# Nanobody variants against a molybdopterin synthase sulfur carrier subunit

The target is the molybdopterin synthase sulfur carrier subunit from Candidatus Marsarchaeota.

Target sequence: MSVEVKGLGWLKNYLGEGKTIKINGRVKLIELITDLFNEKKEAISRIIKDGKISQSVIILLNGSDARLYNDAQTEITDGDQITIIPVVHGG

Starting nanobody (numbered sequentially, not by an antibody scheme): EVQLVESGGGLVQPGGSLTLSCAASGFTDGINFMAWYRQAPGKKRELVAYIENSGDTDYMKSVKGRFTISRDNAKNSVYLQMNSLRAEDTAVYYCAAISLALRVVYWGQGTLVTVSS

Predicted starting complex, target first:
């Protein structure tokens, strides 16, 4: 089972042109993100905050906003494609 | 609201070319990214290419060098030039517009591309 993850903007420094990640059964989006960034807290905190997808990003699961499913607890399955898009605006 | 209308899909032989168009109308001021997604039979929808307002582009690995995304700001339109088409490019292609400020993705209805001899 595998999942494709692509990141835009600053996420390219971590993900390059994208990564294919092996998964063992069902995983949650928050678990996938935490593992993918290998305990790099600064990067993770820009994506996941207080157990939810950060306001600093949009995460698309197969083109649909993951917040419309179960937010950071959304289940990820074989063949899913995830795109992480940083929100670049004032703040 | 934003409306997206795709056109240009059809049947084409392997090695051929096709140009997809997507016209955006409505409140387009907040759109930061326009993109093409595709969904092949039995597969999940995947990002093919995107273009930022800045003009920056990126592509999925399997289409890089064969596909070119571009836009015409005067017409609020985005295009996907597809060259050297292969059978695995057969899919419904969807235009998407992404507003980061509103955190919304708008979708078109899709246009079918069939690559077959």
């Amino acid at each position: 089972m595998s999942v494709e993850v692509k990141g835009l903007g600053w996420l390219k420094n971590y993900l390059g042109e994208g990564k294919t990640i092996k998964i063992n059964g069902r995983v949650k989006l928050i678990e996938l993100i935490t593992d993918l960034f290998n305990e790099k807290k600064e990067a993770i905190s820009r994506i996941i905050k207080d157990g939810k997808i950060s306001q600093s990003v949009i995460i698309l699961l197969n083109g649909s906003d993951a917040r419309l499913y179960n937010d950071a607890q959304t289940e990820i399955t074989d063949g899913d494609q995830i795109t992480i898009i940083p929100v670049v605006h004032g703040g | 609201e934003v409306q997206l209308v795709e056109s240009g899909g059809g049947l084409v032989q392997p090695g051929g070319s096709l140009t997809l168009s997507c016209a955006a109308s409505g409140f387009t001021d907040g759109i930061n990214f326009m993109a093409w997604y595709r969904q092949a039979p039995g597969k999940k929808r995947e990002l093919v290419a995107y273009i930022e307002n800045s003009g920056d582009t990126d592509y999925m690995k399997s289409v890089k060098g064969r596909f070119t995304i571009s836009r015409d700001n005067a017409k609020n339109s985005v295009y996907l030039q597809m060259n050297s088409l292969r059978a695995e490019d057969t899919a419904v292609y969807y235009c998407a517009a992404i507003s980061l400020a509103l955190r919304v993705v708008y979708w078109g209805q899709g246009t079918l591309v069939t690559v077959s001899s």

Every structure and outcome here is a computer prediction, with nothing measured in the lab.

## Variant 1

With p.Phe33Met and p.Met34Ile in CDR1 and p.Ala101Arg in CDR3, the modelled interface improves, and this variant becomes the parent. Met33 keeps the phenylalanine's hydrophobic contacts with target Leu8 and Ile85, while positions 34 and 101 make no lasting contact before or after. Binder Leu100 gains target Ile58, and binder Leu47 loses target Lys6. No single replacement can be credited.

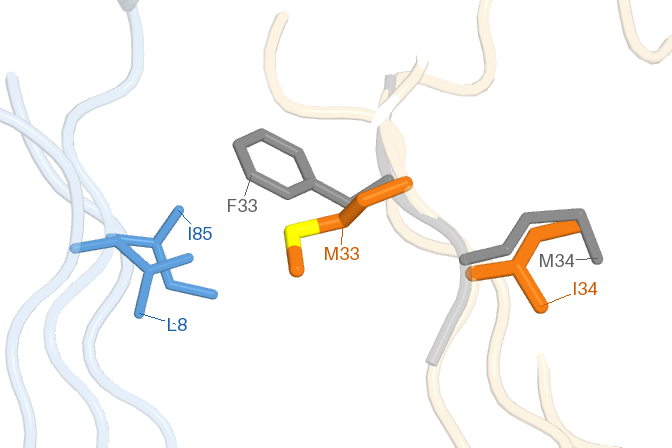
Replacements p.Phe33Met and p.Met34Ile, with old side chains gray, new ones orange, and target Leu8 and Ile85 blue. Dashes in these pictures mark polar contacts in a single prediction; the discussion ignores those that don't recur across predictions.

## Variant 2

Combining p.Tyr50Phe and p.Glu52Thr in CDR2 with p.Leu100Trp in CDR3 ranks far lower, and no reliable pose emerges. Phenylalanine lacks the hydroxyl with which Tyr50 hydrogen-bonds to target Lys12, and threonine may fall short of Glu52's partner, target His89. Tryptophan may also crowd Leu100's place against target Ile58, Ile85 and Val87.

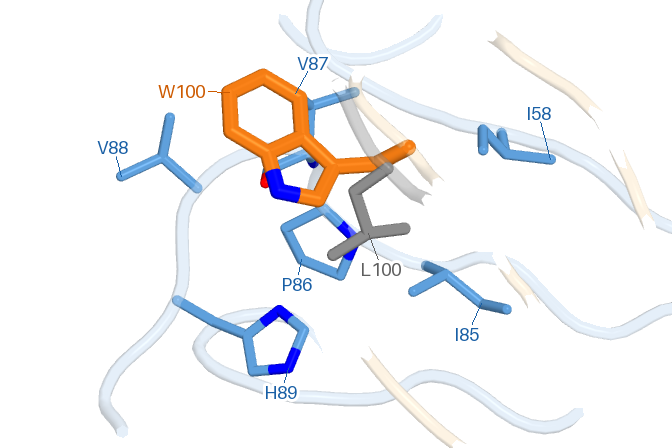
Replacement p.Leu100Trp overlaid on the parent's pose, with target Ile58, Ile85 and Val87.

## Variant 3

Predicted binding is greatly reduced by p.Glu52Asn, p.Ser99Ile and p.Val105Gln, leaving the nanobody's placement uncertain. In the parent's CDR3, Ser99 grazes target Ile58 and Val105 rests on target Leu60. Extra bulk at either site could contribute, as could shortening the side chain that hydrogen-bonds to target His89.

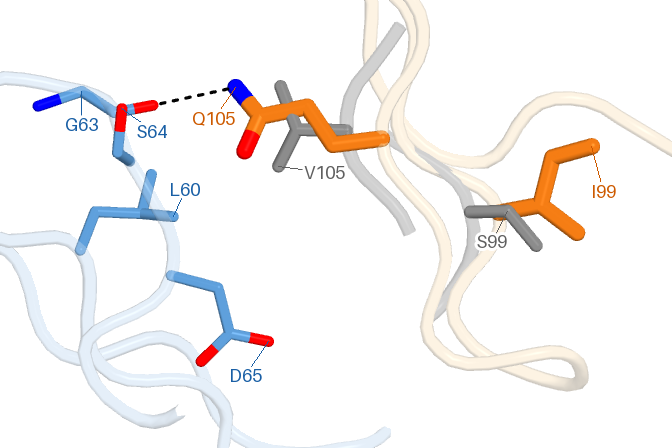
Replacements p.Val105Gln and p.Ser99Ile, with target Leu60 and Gly63.

## Variant 4

On its own, p.Arg103Trp in CDR3 makes the modelled interface deteriorate sharply, with no dependable pose. Arg103 hydrogen-bonds to the backbone of target Gln55 and Val57 and lies against target Gln55, Ile58 and Arg67. A rigid indole probably cannot reproduce this fit, which seems to outweigh any repulsion between the arginines.

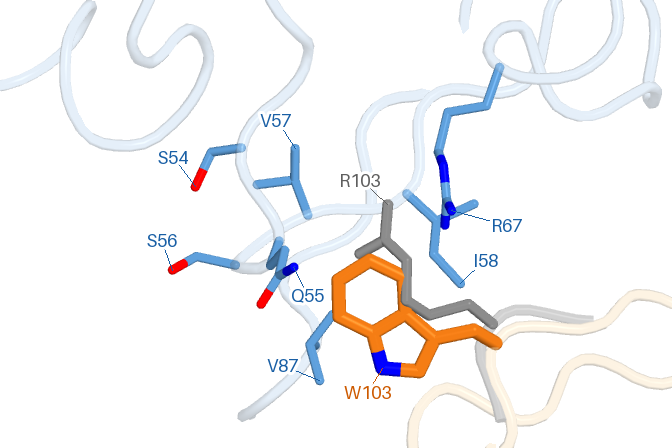
Replacement p.Arg103Trp overlaid on the parent's pose, with target Gln55, Val57, Ile58 and Arg67.

## Variant 5

The variant carrying p.Tyr50Arg, p.Glu52Gln and p.Ile98Leu ranks far below the parent and cannot be placed reliably. Tyr50 contacts target Leu8 and Lys12, so an arginine there would bring positive charge near the lysine. That is a plausible cost, but it cannot be separated from the other replacements.

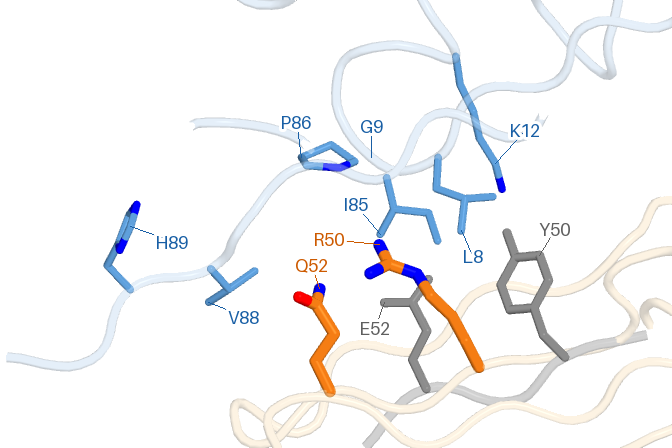
Replacements p.Tyr50Arg and p.Glu52Gln, with target Leu8, Lys12 and His89.

## Variant 6

Together, p.Asp58Gly, p.Ile98Asn and p.Leu100Lys strongly reduce predicted binding, and the pose is unresolved. Glycine removes the CDR2 carboxylate that forms a salt bridge with target Lys6. The CDR3 replacements put polar groups by the hydrophobic patch around target Ile58 and Ile85, where burying them is probably costly.

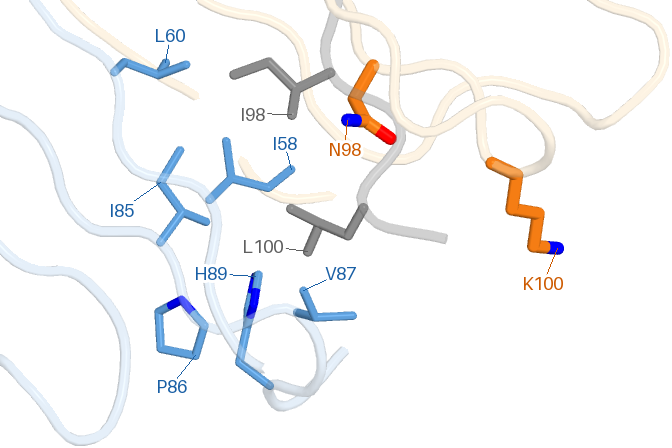
Replacements p.Leu100Lys and p.Ile98Asn overlaid on the parent's pose, with target Ile58, Leu60, Ile85 and Val87.

## Variant 7

The modelled interface deteriorates with p.Asp58Ala, p.Tyr59Phe and p.Ile98Val. Ala58 gives up the salt bridge to target Lys6, and position 59 still has no lasting contact. Ile98 brushes target Ile58, Leu60 and Ile85, whereas the shorter valine reaches only Ile58. Binder Arg103 also stops resting on target Arg67, so several losses may add up.

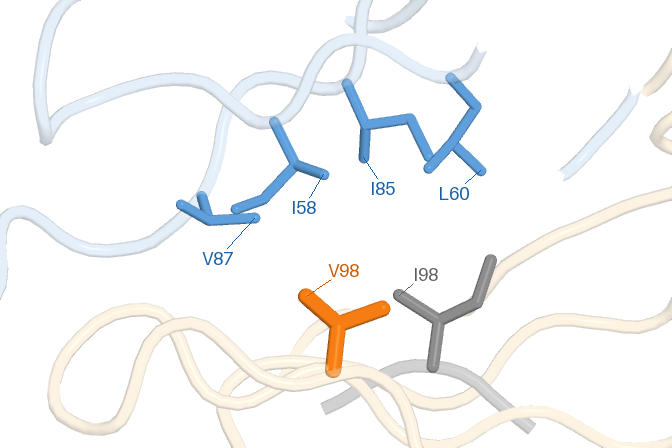
Replacement p.Ile98Val, with target Ile58, Leu60 and Ile85.

## Variant 8

With p.Tyr50Gly, p.Ile98Val and p.Val105Ala, the design ranks much lower and has no trustworthy pose. Each side chain shrinks. This removes the ring and hydroxyl that meet target Leu8 and Lys12, and probably leaves target Leu60 less well covered.

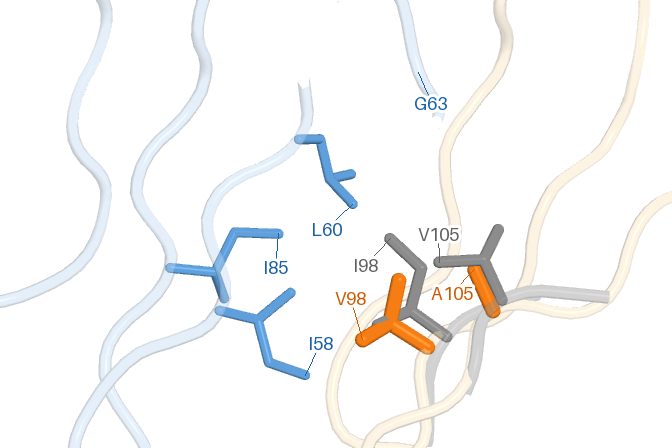
Replacements p.Ile98Val and p.Val105Ala, with target Ile58, Leu60 and Ile85.

## Variant 9

Predicted binding is improved by p.Ile98Leu alone, giving a new parent. Where isoleucine only skims target Ile58, Leu60 and Ile85, leucine settles against Ile85. Moving the branch one carbon outward apparently suits the patch in this background. It also suggests that variant 5 suffers from its CDR2 replacements.

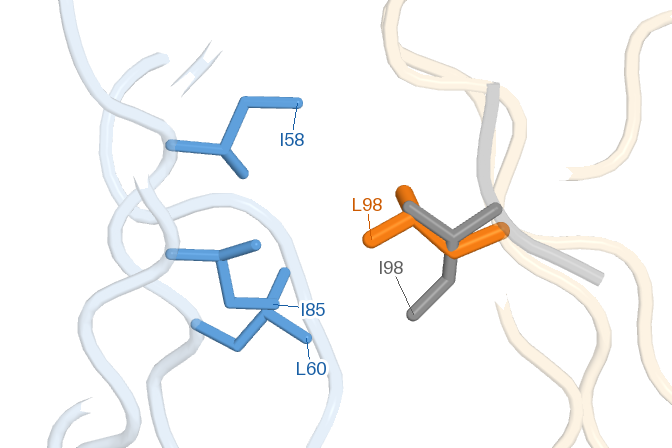
Replacement p.Ile98Leu, with target Ile58, Leu60 and Ile85.

## Variant 10

The set p.Tyr59Leu, p.Leu98Gln and p.Leu100Val ranks far lower, and the pose shifts. Position 59 loses a faint contact with target Lys6, position 98 moves from target Ile85 to Ile58, and position 100 from target Val87 to Val88. Binder Arg45 and Arg103 lose their hydrogen bonds to the backbone of target Asn62 and Gln55, respectively. New contacts, including a salt bridge from binder Glu52 to target Lys12, apparently do not compensate.

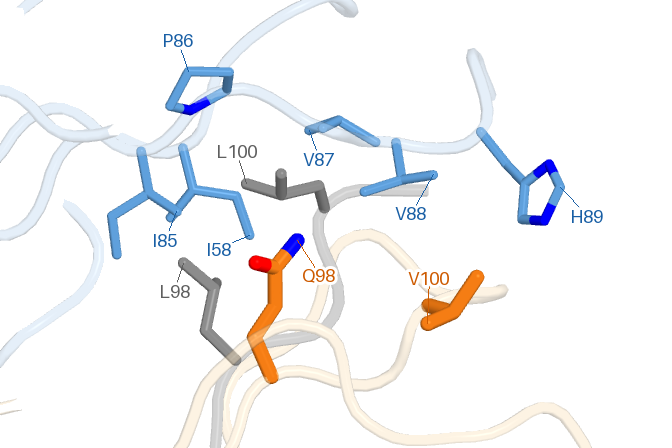
Replacements p.Leu100Val and p.Leu98Gln, with the parent overlaid on the new pose, and target Ile58, Ile85, Val87 and Val88.

## Variant 11

After p.Ser54Asp in CDR2, predicted binding is essentially unchanged, and the parent stays. Neither side chain holds a contact with the target, which probably explains why the added charge matters little.

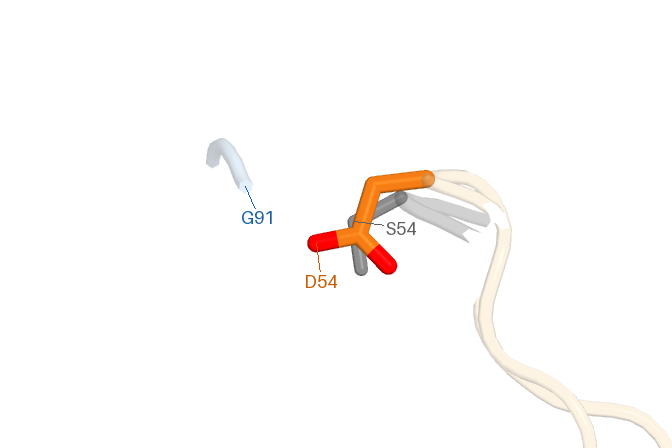
Replacement p.Ser54Asp, with target Gly91.

## Variant 12

Under p.Thr57Ile, p.Leu98Tyr and p.Arg101Leu, the modelled interface deteriorates severely. Position 57 remains out of contact, and Leu101 loses the arginine's contact with target Gly91. Tyr98 reaches target Leu60 as well as Ile85, and binder Asp56 gains a salt bridge to target Lys12. These contacts do not explain so large a drop.

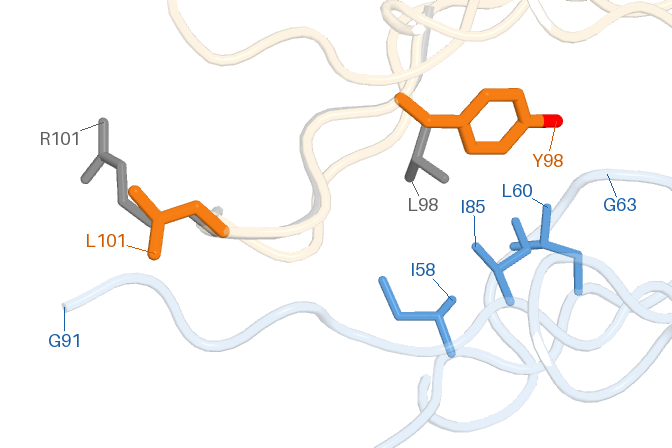
Replacements p.Leu98Tyr and p.Arg101Leu, with target Leu60, Ile85 and Gly91.

## Variant 13

Introducing p.Tyr50Leu, p.Arg103Tyr and p.Val105Gln reduces predicted binding. Leu50 still meets target Leu8 but cannot hydrogen-bond to Lys12. Tyr103 keeps target Ile58 and the bond to the Gln55 backbone, but loses Val57 and Arg67. Gln105 gains a hydrogen bond to the backbone of target Gly63, which seems too little to offset these losses.

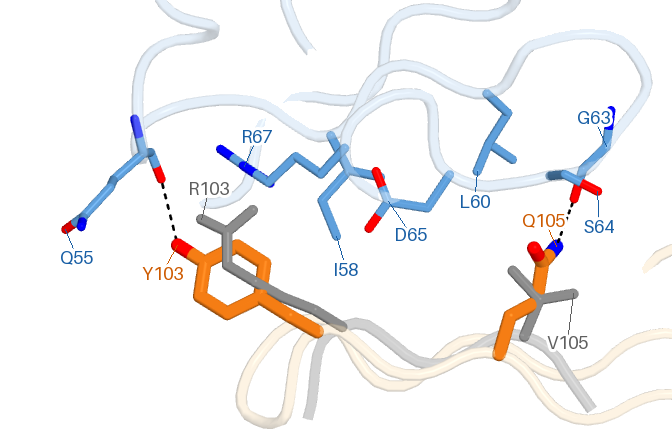
Replacements p.Arg103Tyr and p.Val105Gln, with target Gln55, Ile58, Gly63 and Arg67.

## Variant 14

Made in the Leu98 parent, p.Arg103Trp again ranks far lower and yields no reliable pose. The arginine has the same target partners as in variant 4, so the likely cause is again the loss of its flexible reach to the target backbone.

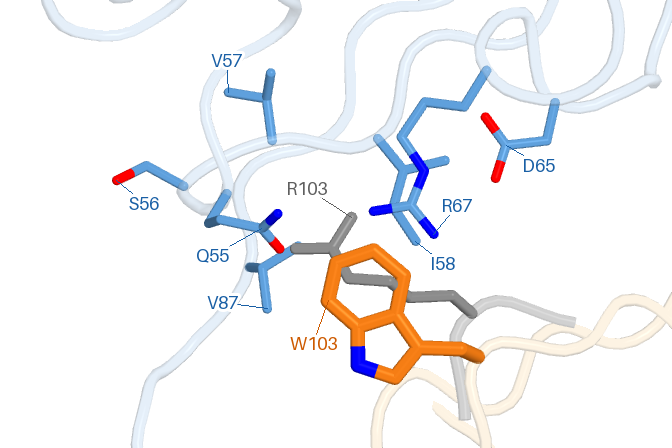
Replacement p.Arg103Trp overlaid on the parent's pose, with target Gln55, Val57, Ile58 and Arg67.

## Variant 15

The combination p.Met33Ile, p.Ser54Asp and p.Leu98Ile ranks higher and becomes the parent. Ile33 sits against target Ile85, where the parent's methionine only grazes target Leu8 and Ile85. Asp54 makes no lasting contact, and Ile98 touches target Leu60 and Ile85 lightly. Variants 9 and 11 point to Ile33 as the likeliest contributor, though it is not tested alone.

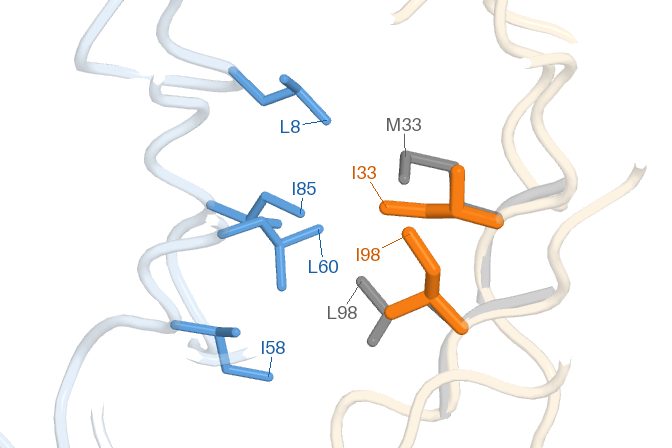
Replacements p.Met33Ile and p.Leu98Ile, with target Leu8, Leu60 and Ile85.

## Variant 16

Predicted binding is sharply reduced with p.Asp58Gln, p.Ser99Trp and p.Val105Lys, and the placement is uncertain. Neutral glutamine cannot keep the salt bridge to target Lys6. Tryptophan may be too large beside target Ile58, and lysine brings charge to the hydrophobic contact with target Leu60.

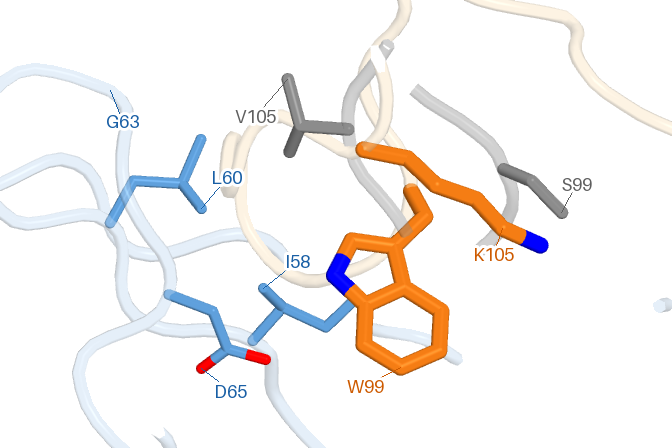
Replacements p.Ser99Trp and p.Val105Lys overlaid on the parent's pose, with target Ile58 and Leu60.

## Variant 17

With p.Asp58Glu, p.Ser99Asn and p.Arg103Val, the modelled interface deteriorates greatly, and no clear pose remains. Glutamate keeps the charge facing target Lys6 but lengthens its reach, and asparagine adds bulk near target Ile58. Valine's side chain cannot hydrogen-bond to the backbone of target Gln55. Any of these may contribute.

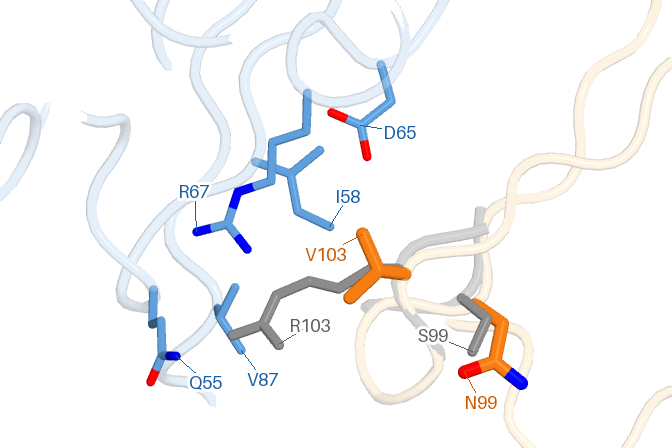
Replacements p.Arg103Val and p.Ser99Asn overlaid on the parent's pose, with target Gln55, Ile58 and Arg67.

## Variant 18

The single replacement p.Ile98Met ranks below the parent. Methionine leans on target Leu60 but loses the light contact with target Ile85. Taken with variant 9, this suggests that position 98 gains more from Ile85 than from Leu60, although variant 12 shows that touching Ile85 is no guarantee.

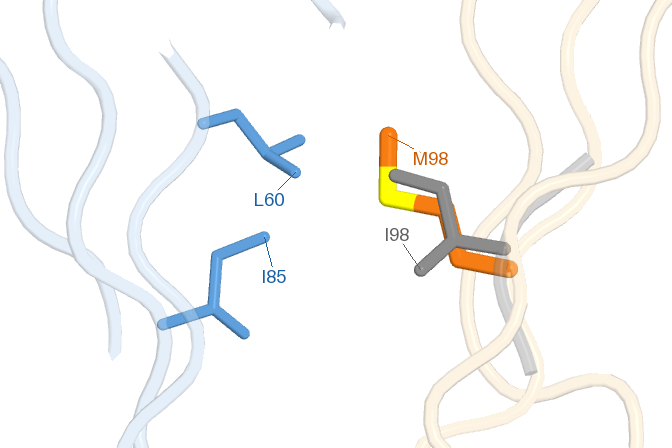
Replacement p.Ile98Met, with target Leu60 and Ile85.

## Final design and target preferences

Variant 15 is the overall best and ranks far above the start, with moderate confidence in its predicted interface. It differs from the start by p.Phe33Ile, p.Met34Ile, p.Ser54Asp and p.Ala101Arg.

Final sequence: EVQLVESGGGLVQPGGSLTLSCAASGFTDGINIIAWYRQAPGKKRELVAYIENDGDTDYMKSVKGRFTISRDNAKNSVYLQMNSLRAEDTAVYYCAAISLRLRVVYWGQGTLVTVSS

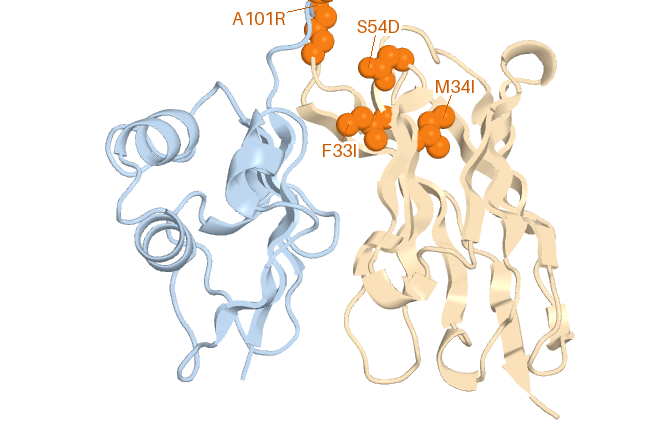
The final complex, with the target pale blue, the binder pale orange, and side chains that differ from the start as orange spheres.

The predictions favor medium-sized aliphatic side chains over target Leu60 and Ile85: binder Ile33, leucine or isoleucine at 98, and Val105. Around that patch they favor specific polar partners. Binder Tyr50 offers a ring to target Leu8 and a hydroxyl to Lys12, binder Asp58 pairs with target Lys6, and binder Arg103 reaches the backbone of target Gln55 while covering Ile58.

The unvaried framework also carries much of the modelled interface. Its Tyr37 and Trp107 cover target Gly63, and its Lys44 and Lys64 form salt bridges with target Asp80 and Glu17, respectively. Binder Arg45 hydrogen-bonds to target Asn62 and Ser64, and binder Leu47 contacts target Lys6 and Gln81.

Single replacements argue strongly against tryptophan at 103 and plainly against methionine at 98. Combined replacements suggest, less certainly, keeping Tyr50, Glu52, Asp58 and Leu100, and avoiding bulk at 99 or polar side chains at 98 and 105.